# Reading an antibody interface on acylphosphatase

An arginine stands on a helix of the target, an acylphosphatase from Chloroflexota, and offers its positive charge to the heavy chain of an antibody Fv. Beside it lie a glycine-rich loop, the rest of the helix, and a second loop bearing a methionine and a tyrosine.

Target sequence: MTKSQLEKRLHATVEGQVQGVGFRYFVLEAAQALNLVGWVRNTYRGEVELVAEGAQEQLDRLLRLVQRGPSMSYVANVRVSWEEPTGDYDRFQVVASL

Starting Fv: VH: QVQLQESGPGLVKPSETLSLTCTVSGGSISGSAYNYGWIRQPPGKGLEWIGSIEDDESTNYNPSLKSRVTISVDTSKNQFSLKMNSMTAADTAVYYCARVDFEVRLRGDGLLYKPRHYWGQGTLVTVSS VL: QSALTQPPSVSGAPGQRVAISCTGSSANIGILGNVHWYQQLPRTAPKLLIYGNSNRPSGVPDRFSGSQSGTSASLVITGLQPEDEADYFCQSFDLSSKVKVFGTGTKVTVL

This is the structural model for those sequences.
Amino acid sequence: MTKSQLEKRLHATVEGQVQGVGFRYFVLEAAQALNLVGWVRNTYRGEVELVAEGAQEQLDRLLRLVQRGPSMSYVANVRVSWEEPTGDYDRFQVVASL
Amino acid sequence: QVQLQESGPGLVKPSETLSLTCTVSGGSISGSAYNYGWIRQPPGKGLEWIGSIEDDESTNYNPSLKSRVTISVDTSKNQFSLKMNSMTAADTAVYYCARVDFEVRLRGDGLLYKPRHYWGQGTLVTVSS
Amino acid sequence: QSALTQPPSVSGAPGQRVAISCTGSSANIGILGNVHWYQQLPRTAPKLLIYGNSNRPSGVPDRFSGSQSGTSASLVITGLQPEDEADYFCQSFDLSSKVKVFGTGTKVTVL
Repeated sequence: MTKSQLEKRLHATVEGQVQGVGFRYFVLEAAQALNLVGWVRNTYRGEVELVAEGAQEQLDRLLRLVQRGPSMSYVANVRVSWEEPTGDYDRFQVVASL
Repeated sequence: QVQLQESGPGLVKPSETLSLTCTVSGGSISGSAYNYGWIRQPPGKGLEWIGSIEDDESTNYNPSLKSRVTISVDTSKNQFSLKMNSMTAADTAVYYCARVDFEVRLRGDGLLYKPRHYWGQGTLVTVSS
Repeated sequence: QSALTQPPSVSGAPGQRVAISCTGSSANIGILGNVHWYQQLPRTAPKLLIYGNSNRPSGVPDRFSGSQSGTSASLVITGLQPEDEADYFCQSFDLSSKVKVFGTGTKVTVL
């Protein structure tokens, strides 16, 4: 995806029963299917954190999927920040925990 | 098919450290969507979650046990393990290792999400003086 | 403290319906969704029976069903069979303690 096609950047932190339930890979599959770029990771606080860049409509769809989560997860809260896209990503990846 | 087998001592003295290993066969312990954990069951009682470790080595532990539990993975041996310090008679239980993996795929406009659970047969650990 | 309460036992004759309650709190079951059920046959490891309140894994007969309402969940077995005699445990996530919690367990006896 070229930088000229990017519209927005979603930064989200997901709280609840979200580690050990396949959440990162749920996000990966969703983001790839929606043609979004960025990353997802576990945090040492027991959260799942993600950044996605792309078209606003597809980011909205990703956020709705994240708010529901996979069926063995429990999403208690999603903290969301909408930011200007950086253009720094060429794919969506699961990255190391922080 | 993936199978799990616990190994380790069946008898531990009070105050000593329990060390259990779970060997995975019929599949690789390495992978992008796995969660390995330990659960115990005192004789005639219910299940208690001890903790888990994921592919990125993120660990989650039962807060009541956290101070004395370590879970680790050895990918070269296709094993994961439990160490539990300061054992007491209250720790006597059948110890199970478990794996959860997740099949996630795009299907039409939705995501298909299928968890798979694998349990070892369990190993009795008795804490006795 | 145990987070999820189940009756110690229920019983039924072959072909009958039994229901197992699982009662929690607003910190676990009461936040909608995500009760799992396990079947433990005698001298065996538990097996996932129901996940996410009502989903059946492959190989689980449709006579097993789950539901959740408020701070409680229920597992229903219709057409009770002798092989259903087992211990059944519910499981949820307790948000306040951030721990997976199991129910106290229910022995199902087939008369």

All structures and outcomes here are inferred by computation, and none is measured. The prefixes H: and L: mark the binder's heavy and light chains, numbered sequentially along each chain, and unprefixed residues belong to the target. Each candidate is compared with the parent sequence, the best design up to that point.

## The arginine and its helix

The first candidate changes E to Q at H:54, V to D at H:104, L to I at H:106 and L to D at L:32. The complex is predicted to be far more loosely bound. In the parent, H:E54 of CDR-H2 forms a salt bridge with that arginine, R24, while H:V104 of CDR-H3 rests against E29. Glutamine removes the bridging charge, and aspartate may repel E29. The candidate has no reliable modelled arrangement, so these remain inferences.

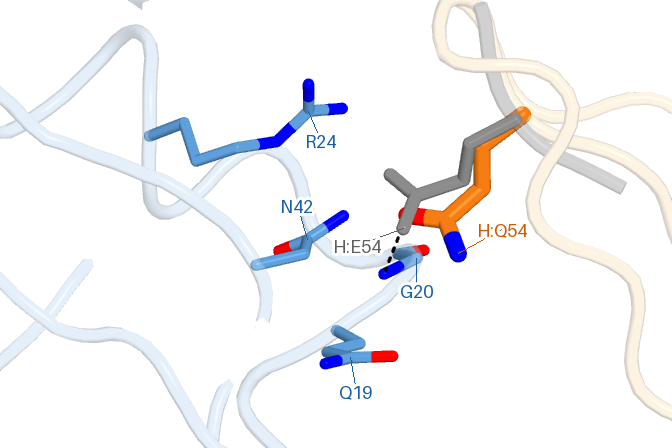
E to Q at H:54 near Q19, G20, R24 and N42, with the old side chain gray, the new one orange and target residues blue. Here and below, any dashes link polar atoms that lie close in one sampled model; the description keeps to bonds found in a majority of the models.

Next come S to L at H:32, D to E at H:56, V to M at H:104 and L to N at H:106. Predicted engagement of the target wanes. The parent's H:S32 lies against Y25, H:D56 reaches R24 and N42, and H:L106 covers A33. Longer side chains may fit poorly, and asparagine is a polar partner for alanine, but the new contacts cannot be placed with confidence.

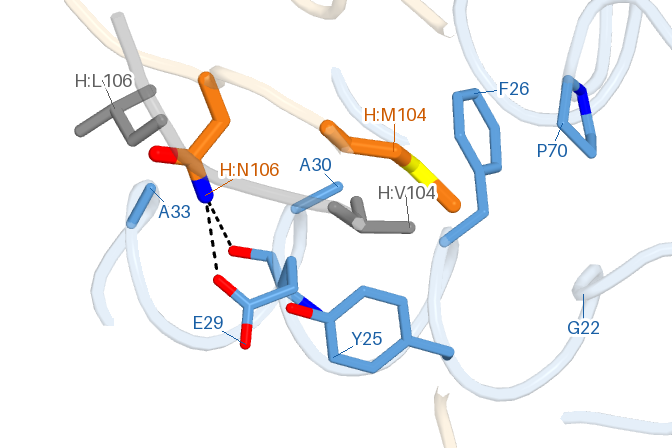
V to M at H:104 and L to N at H:106, with Y25, F26, E29 and A33.

With N to L at H:35, D to H at H:55, N to Q at H:60 and N to L at L:34, the binder is expected to underperform the parent. Previously, H:N35 touches G20, H:D55 pairs with R24, and H:N60 hydrogen-bonds to Q19. L:N34 bonds to Q17 and the backbone of M72 and S73, which a leucine side chain cannot do. Lost polar pairing is a reasonable guess, although the binding geometry is unresolved.

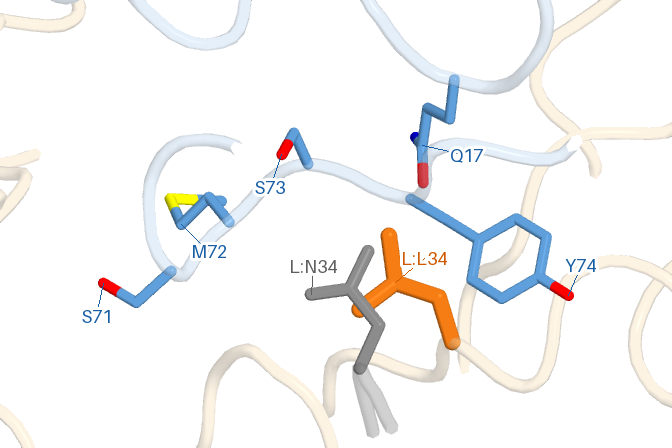
N to L at L:34, with Q17, S71, M72, S73 and Y74.

## CDR-H3 and the light chain

Changing V to I at H:104 and Y to R at H:113 plausibly makes binding much worse, according to the prediction. The parent's H:Y113 hydrogen-bonds to the V21 backbone and lies across P70, S71 and M72. Flexible, charged arginine is a poor substitute for that ring and seems the likelier cause, but no dependable structure emerges to check.

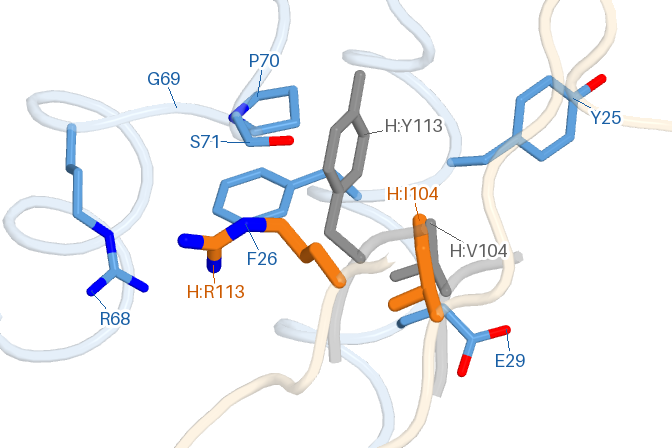
Y to R at H:113 and V to I at H:104, with F26, E29, P70 and S71.

With L to F at both H:106 and L:32, the modelled complex seems more tightly bound. H:F106 still covers A33, though the backbone hydrogen bond to E29 disappears. In CDR-L1, leucine only grazes Y74, whereas L:F32 settles against Y74 and A76. L:F93 also gains contact with Y74. Broader nonpolar contact may explain the improvement, and both mutations enter the parent sequence.

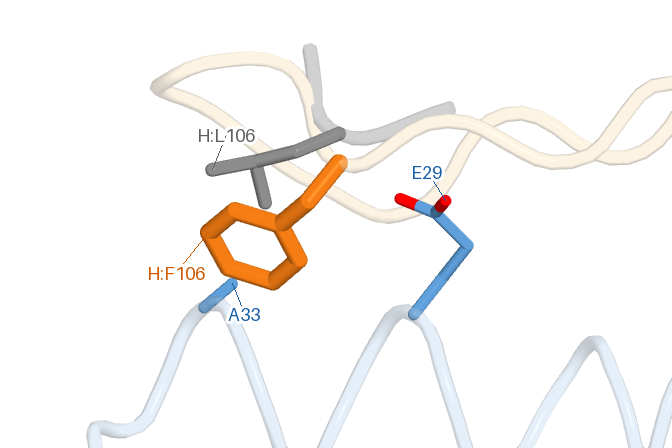
L to F at H:106, with E29 and A33.

The following candidate has D to L at H:56, V to F at H:104, N to Y at L:34 and Y to L at L:51. Predicted engagement falls sharply. H:L56 gives up the salt bridge to R24 and the hydrogen bond to N42, and L:Y34 keeps its bond to the S73 backbone but loses those to S71 and Y74. H:F104 and the framework residue L:L51 meet the same partners as before, so the missing polar bonds are the more evident suspects.

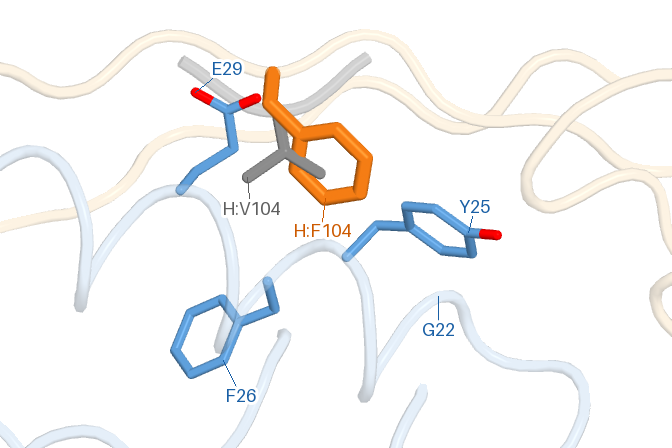
V to F at H:104, with G22, Y25, F26 and E29.

With S to T at H:58, I to G at L:31 and F to Y at L:93, the binder is predicted to outbind the parent. H:T58 preserves the hydrogen bond to N42. L:I31 makes no lasting contact in this parent, while glycine bonds to Y74 through its backbone, perhaps because the loop can bend more freely. In CDR-L3, L:Y93 adds G16 to its contacts with Q17 and Y74. All three mutations carry forward, with the credit shared.

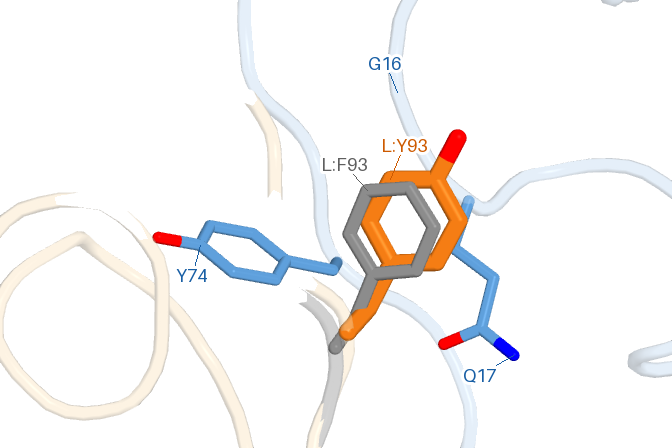
F to Y at L:93, with G16, Q17 and Y74.

## The loops around G20 and M72

Changing G to S at H:31, Y to F at H:113 and N to I at L:34 gives much worse predicted binding. H:31 stays clear of the target either way. Without a hydroxyl, H:F113 loses the V21 bond and lies against F26 and P70, away from S71 and M72. L:I34 merely brushes S71 and S73, whose backbone the asparagine held. Both losses suggest that exposed backbone needs polar partners.

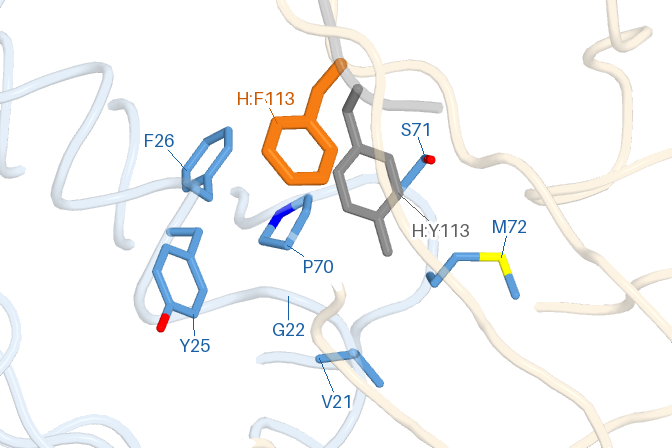
Y to F at H:113, with V21, F26, P70, S71 and M72.

With Y to F at both H:113 and L:51, the computed complex seems far more loosely bound. H:F113 again loses V21 and now only skims S71, while L:F51 keeps S71 but leaves M72. L:N34 is unchanged this time, so removing these hydroxyls is enough for a large predicted loss. The one at H:113 probably anchors its ring, though its effect is not isolated.

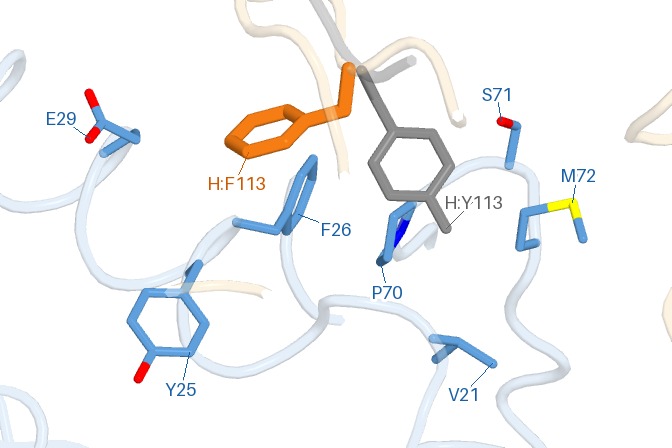
Y to F at H:113, with V21, P70, S71 and M72.

Another candidate combines A to P at H:33, N to D at H:35, S to N at L:26 and Y to P at L:93. Modelled engagement weakens greatly. H:P33 adds contact with R24, but H:S32 and H:D55 lose Y25. H:D35 drops the hydrogen bond to the G20 backbone, possibly because it lacks asparagine's donor group. L:P93 retains Q17 without reaching G16 or Y74, and L:N26 loses a faint contact with Y74.

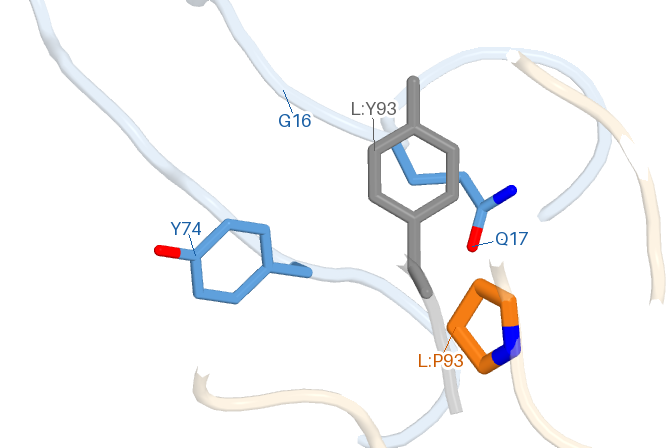
Y to P at L:93, with G16, Q17 and Y74.

With E to M at H:54 and Y to I at H:113, the binder is expected to fall far short of the parent. Methionine lies against Q19 and G20 but cannot reproduce glutamate's bonds to R24, N42 and the G20 backbone. Isoleucine touches F26 and P70 but loses V21, S71 and M72. Nonpolar contact appears not to repay the lost bonds.

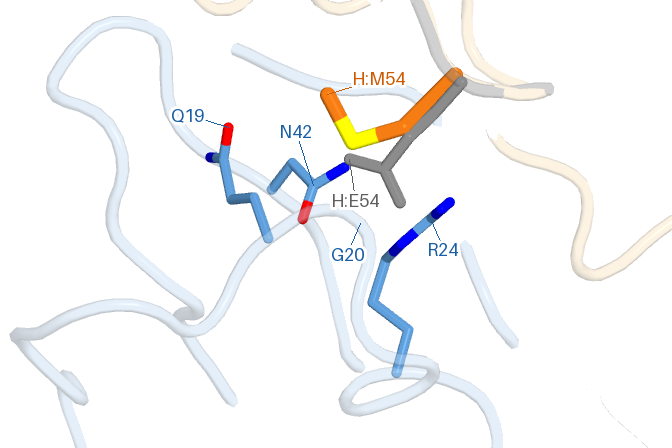
E to M at H:54, with Q19, G20, R24 and N42.

## The edges at Y25, A33 and Y74

Changing S to P at H:32, G to A at L:31 and G to I at L:33 leaves predicted binding about the same. Proline rests against Y25 as serine does. L:A31 loses the backbone bond to Y74 and L:N34 loses its bond to S73, but L:I33 makes fuller contact with Y74. These changes may offset each other, and the parent stays.

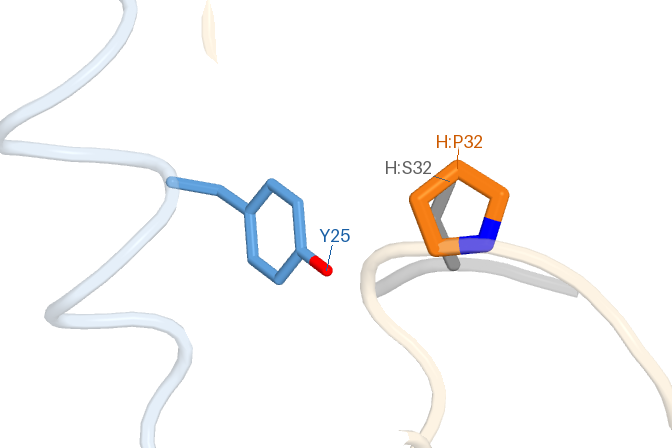
S to P at H:32, with Y25.

With F to L at H:106, G to I at L:31 and K to Q at L:100, the complex is predicted to be much looser. The first two restore starting residues. Leucine still covers A33, L:I31 forfeits the Y74 bond, and L:Q100 loses a slight touch on Q17. Heavy-chain contacts with Y25, G20 and E29 also thin out. The local changes alone hardly explain so large a drop.

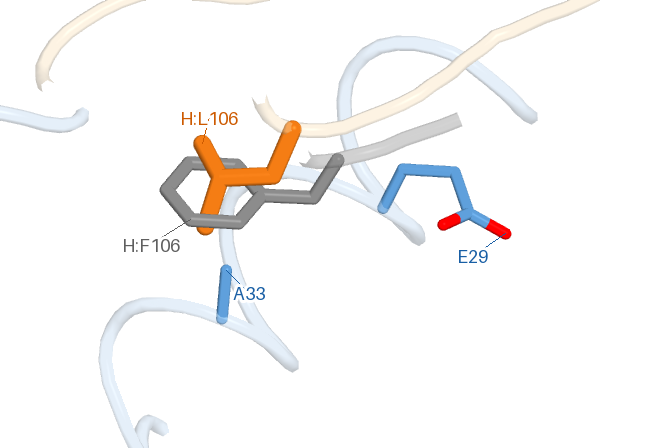
F to L at H:106, with E29 and A33.

## Across both chains

A further candidate carries D to G at H:56, N to A at H:60, R to Q at H:105 and N to R at L:34. Computed engagement declines steeply. H:G56 releases R24 and N42, H:A60 releases Q19, and L:R34 holds the S73 backbone but not S71. H:105 only grazes E29 in either form. New hydrogen bonds from H:E57 to S97 apparently cannot compensate.

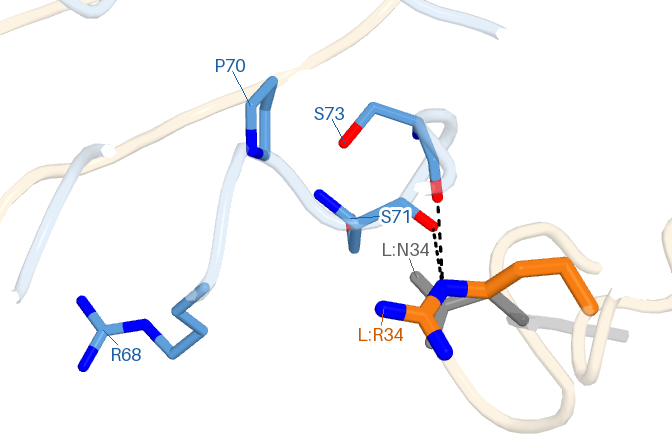
N to R at L:34, with R68, P70, S71 and S73.

With D to N at H:55, Y to T at H:113, G to R at L:31 and Y to E at L:93, the binder is predicted to trail the parent by a wide margin. Asparagine removes a charge facing R24, and threonine is probably too short to span V21 and M72. Both light-chain mutations put charges where the parent meets Y74. The placement is too uncertain to confirm any of these explanations.

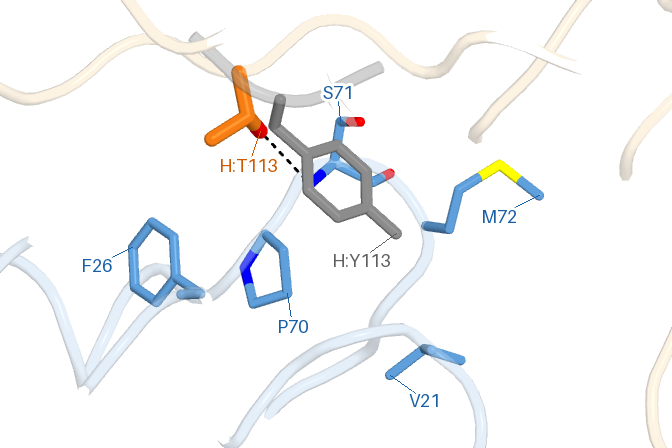
Y to T at H:113, with V21, F26, P70, S71 and M72.

Changing Y to L at H:36, E to V at H:103, H to A at H:117 and F to G at L:32 improves predicted binding. H:36 and H:103 have no stable target contact before or after, and H:A117 loses a marginal one with M72. L:G32 gives up phenylalanine's backbone bond and close contact with Y74, so that ring is dispensable here. H:E54 gains contact with Q19 and H:D56 lies closer against R24. The contacts do not readily explain the gain, which may come from altered loop shape. All four mutations are kept.

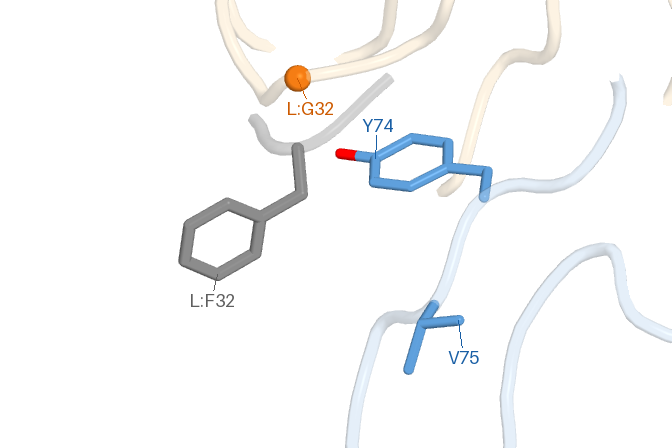
F to G at L:32, with Y74 and V75.

## The whole interface

That last candidate is the best overall, with a confidently modelled interface and far better predicted binding than the start.

Final Fv: VH: QVQLQESGPGLVKPSETLSLTCTVSGGSISGSAYNLGWIRQPPGKGLEWIGSIEDDETTNYNPSLKSRVTISVDTSKNQFSLKMNSMTAADTAVYYCARVDFVVRFRGDGLLYKPRAYWGQGTLVTVSS VL: QSALTQPPSVSGAPGQRVAISCTGSSANIGGGGNVHWYQQLPRTAPKLLIYGNSNRPSGVPDRFSGSQSGTSASLVITGLQPEDEADYFCQSYDLSSKVKVFGTGTKVTVL

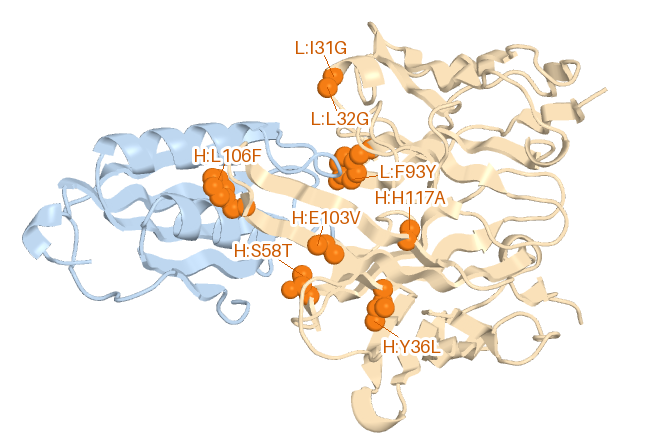
The final complex, with the target pale blue, the binder pale orange and side chains that differ from the start as orange spheres.

Because mutations always arrive in groups, the preferences at individual positions are inferences. Around R24, the predictions favor acidic side chains at H:54, H:55 and H:56, supported by a small hydroxyl residue at H:58 for N42 and asparagines at H:35 and H:60 for G20 and Q19. They favor tyrosine at H:113, whose hydroxyl reaches V21 while its ring covers P70 to M72, along with asparagine at L:34 for the S71 and S73 backbone and tyrosine at L:51 beside M72.

Along the helix, the favored side chains are nonpolar: H:V104, H:F106 and H:L111, with H:F102 over the glycine-rich loop. Near Y74, the predictions favor an aromatic residue at L:93 and a small one at L:31, with more latitude at L:32. They argue against neutralizing the acids facing R24, removing the H:113 hydroxyl, or trading backbone-binding asparagines for hydrophobic bulk.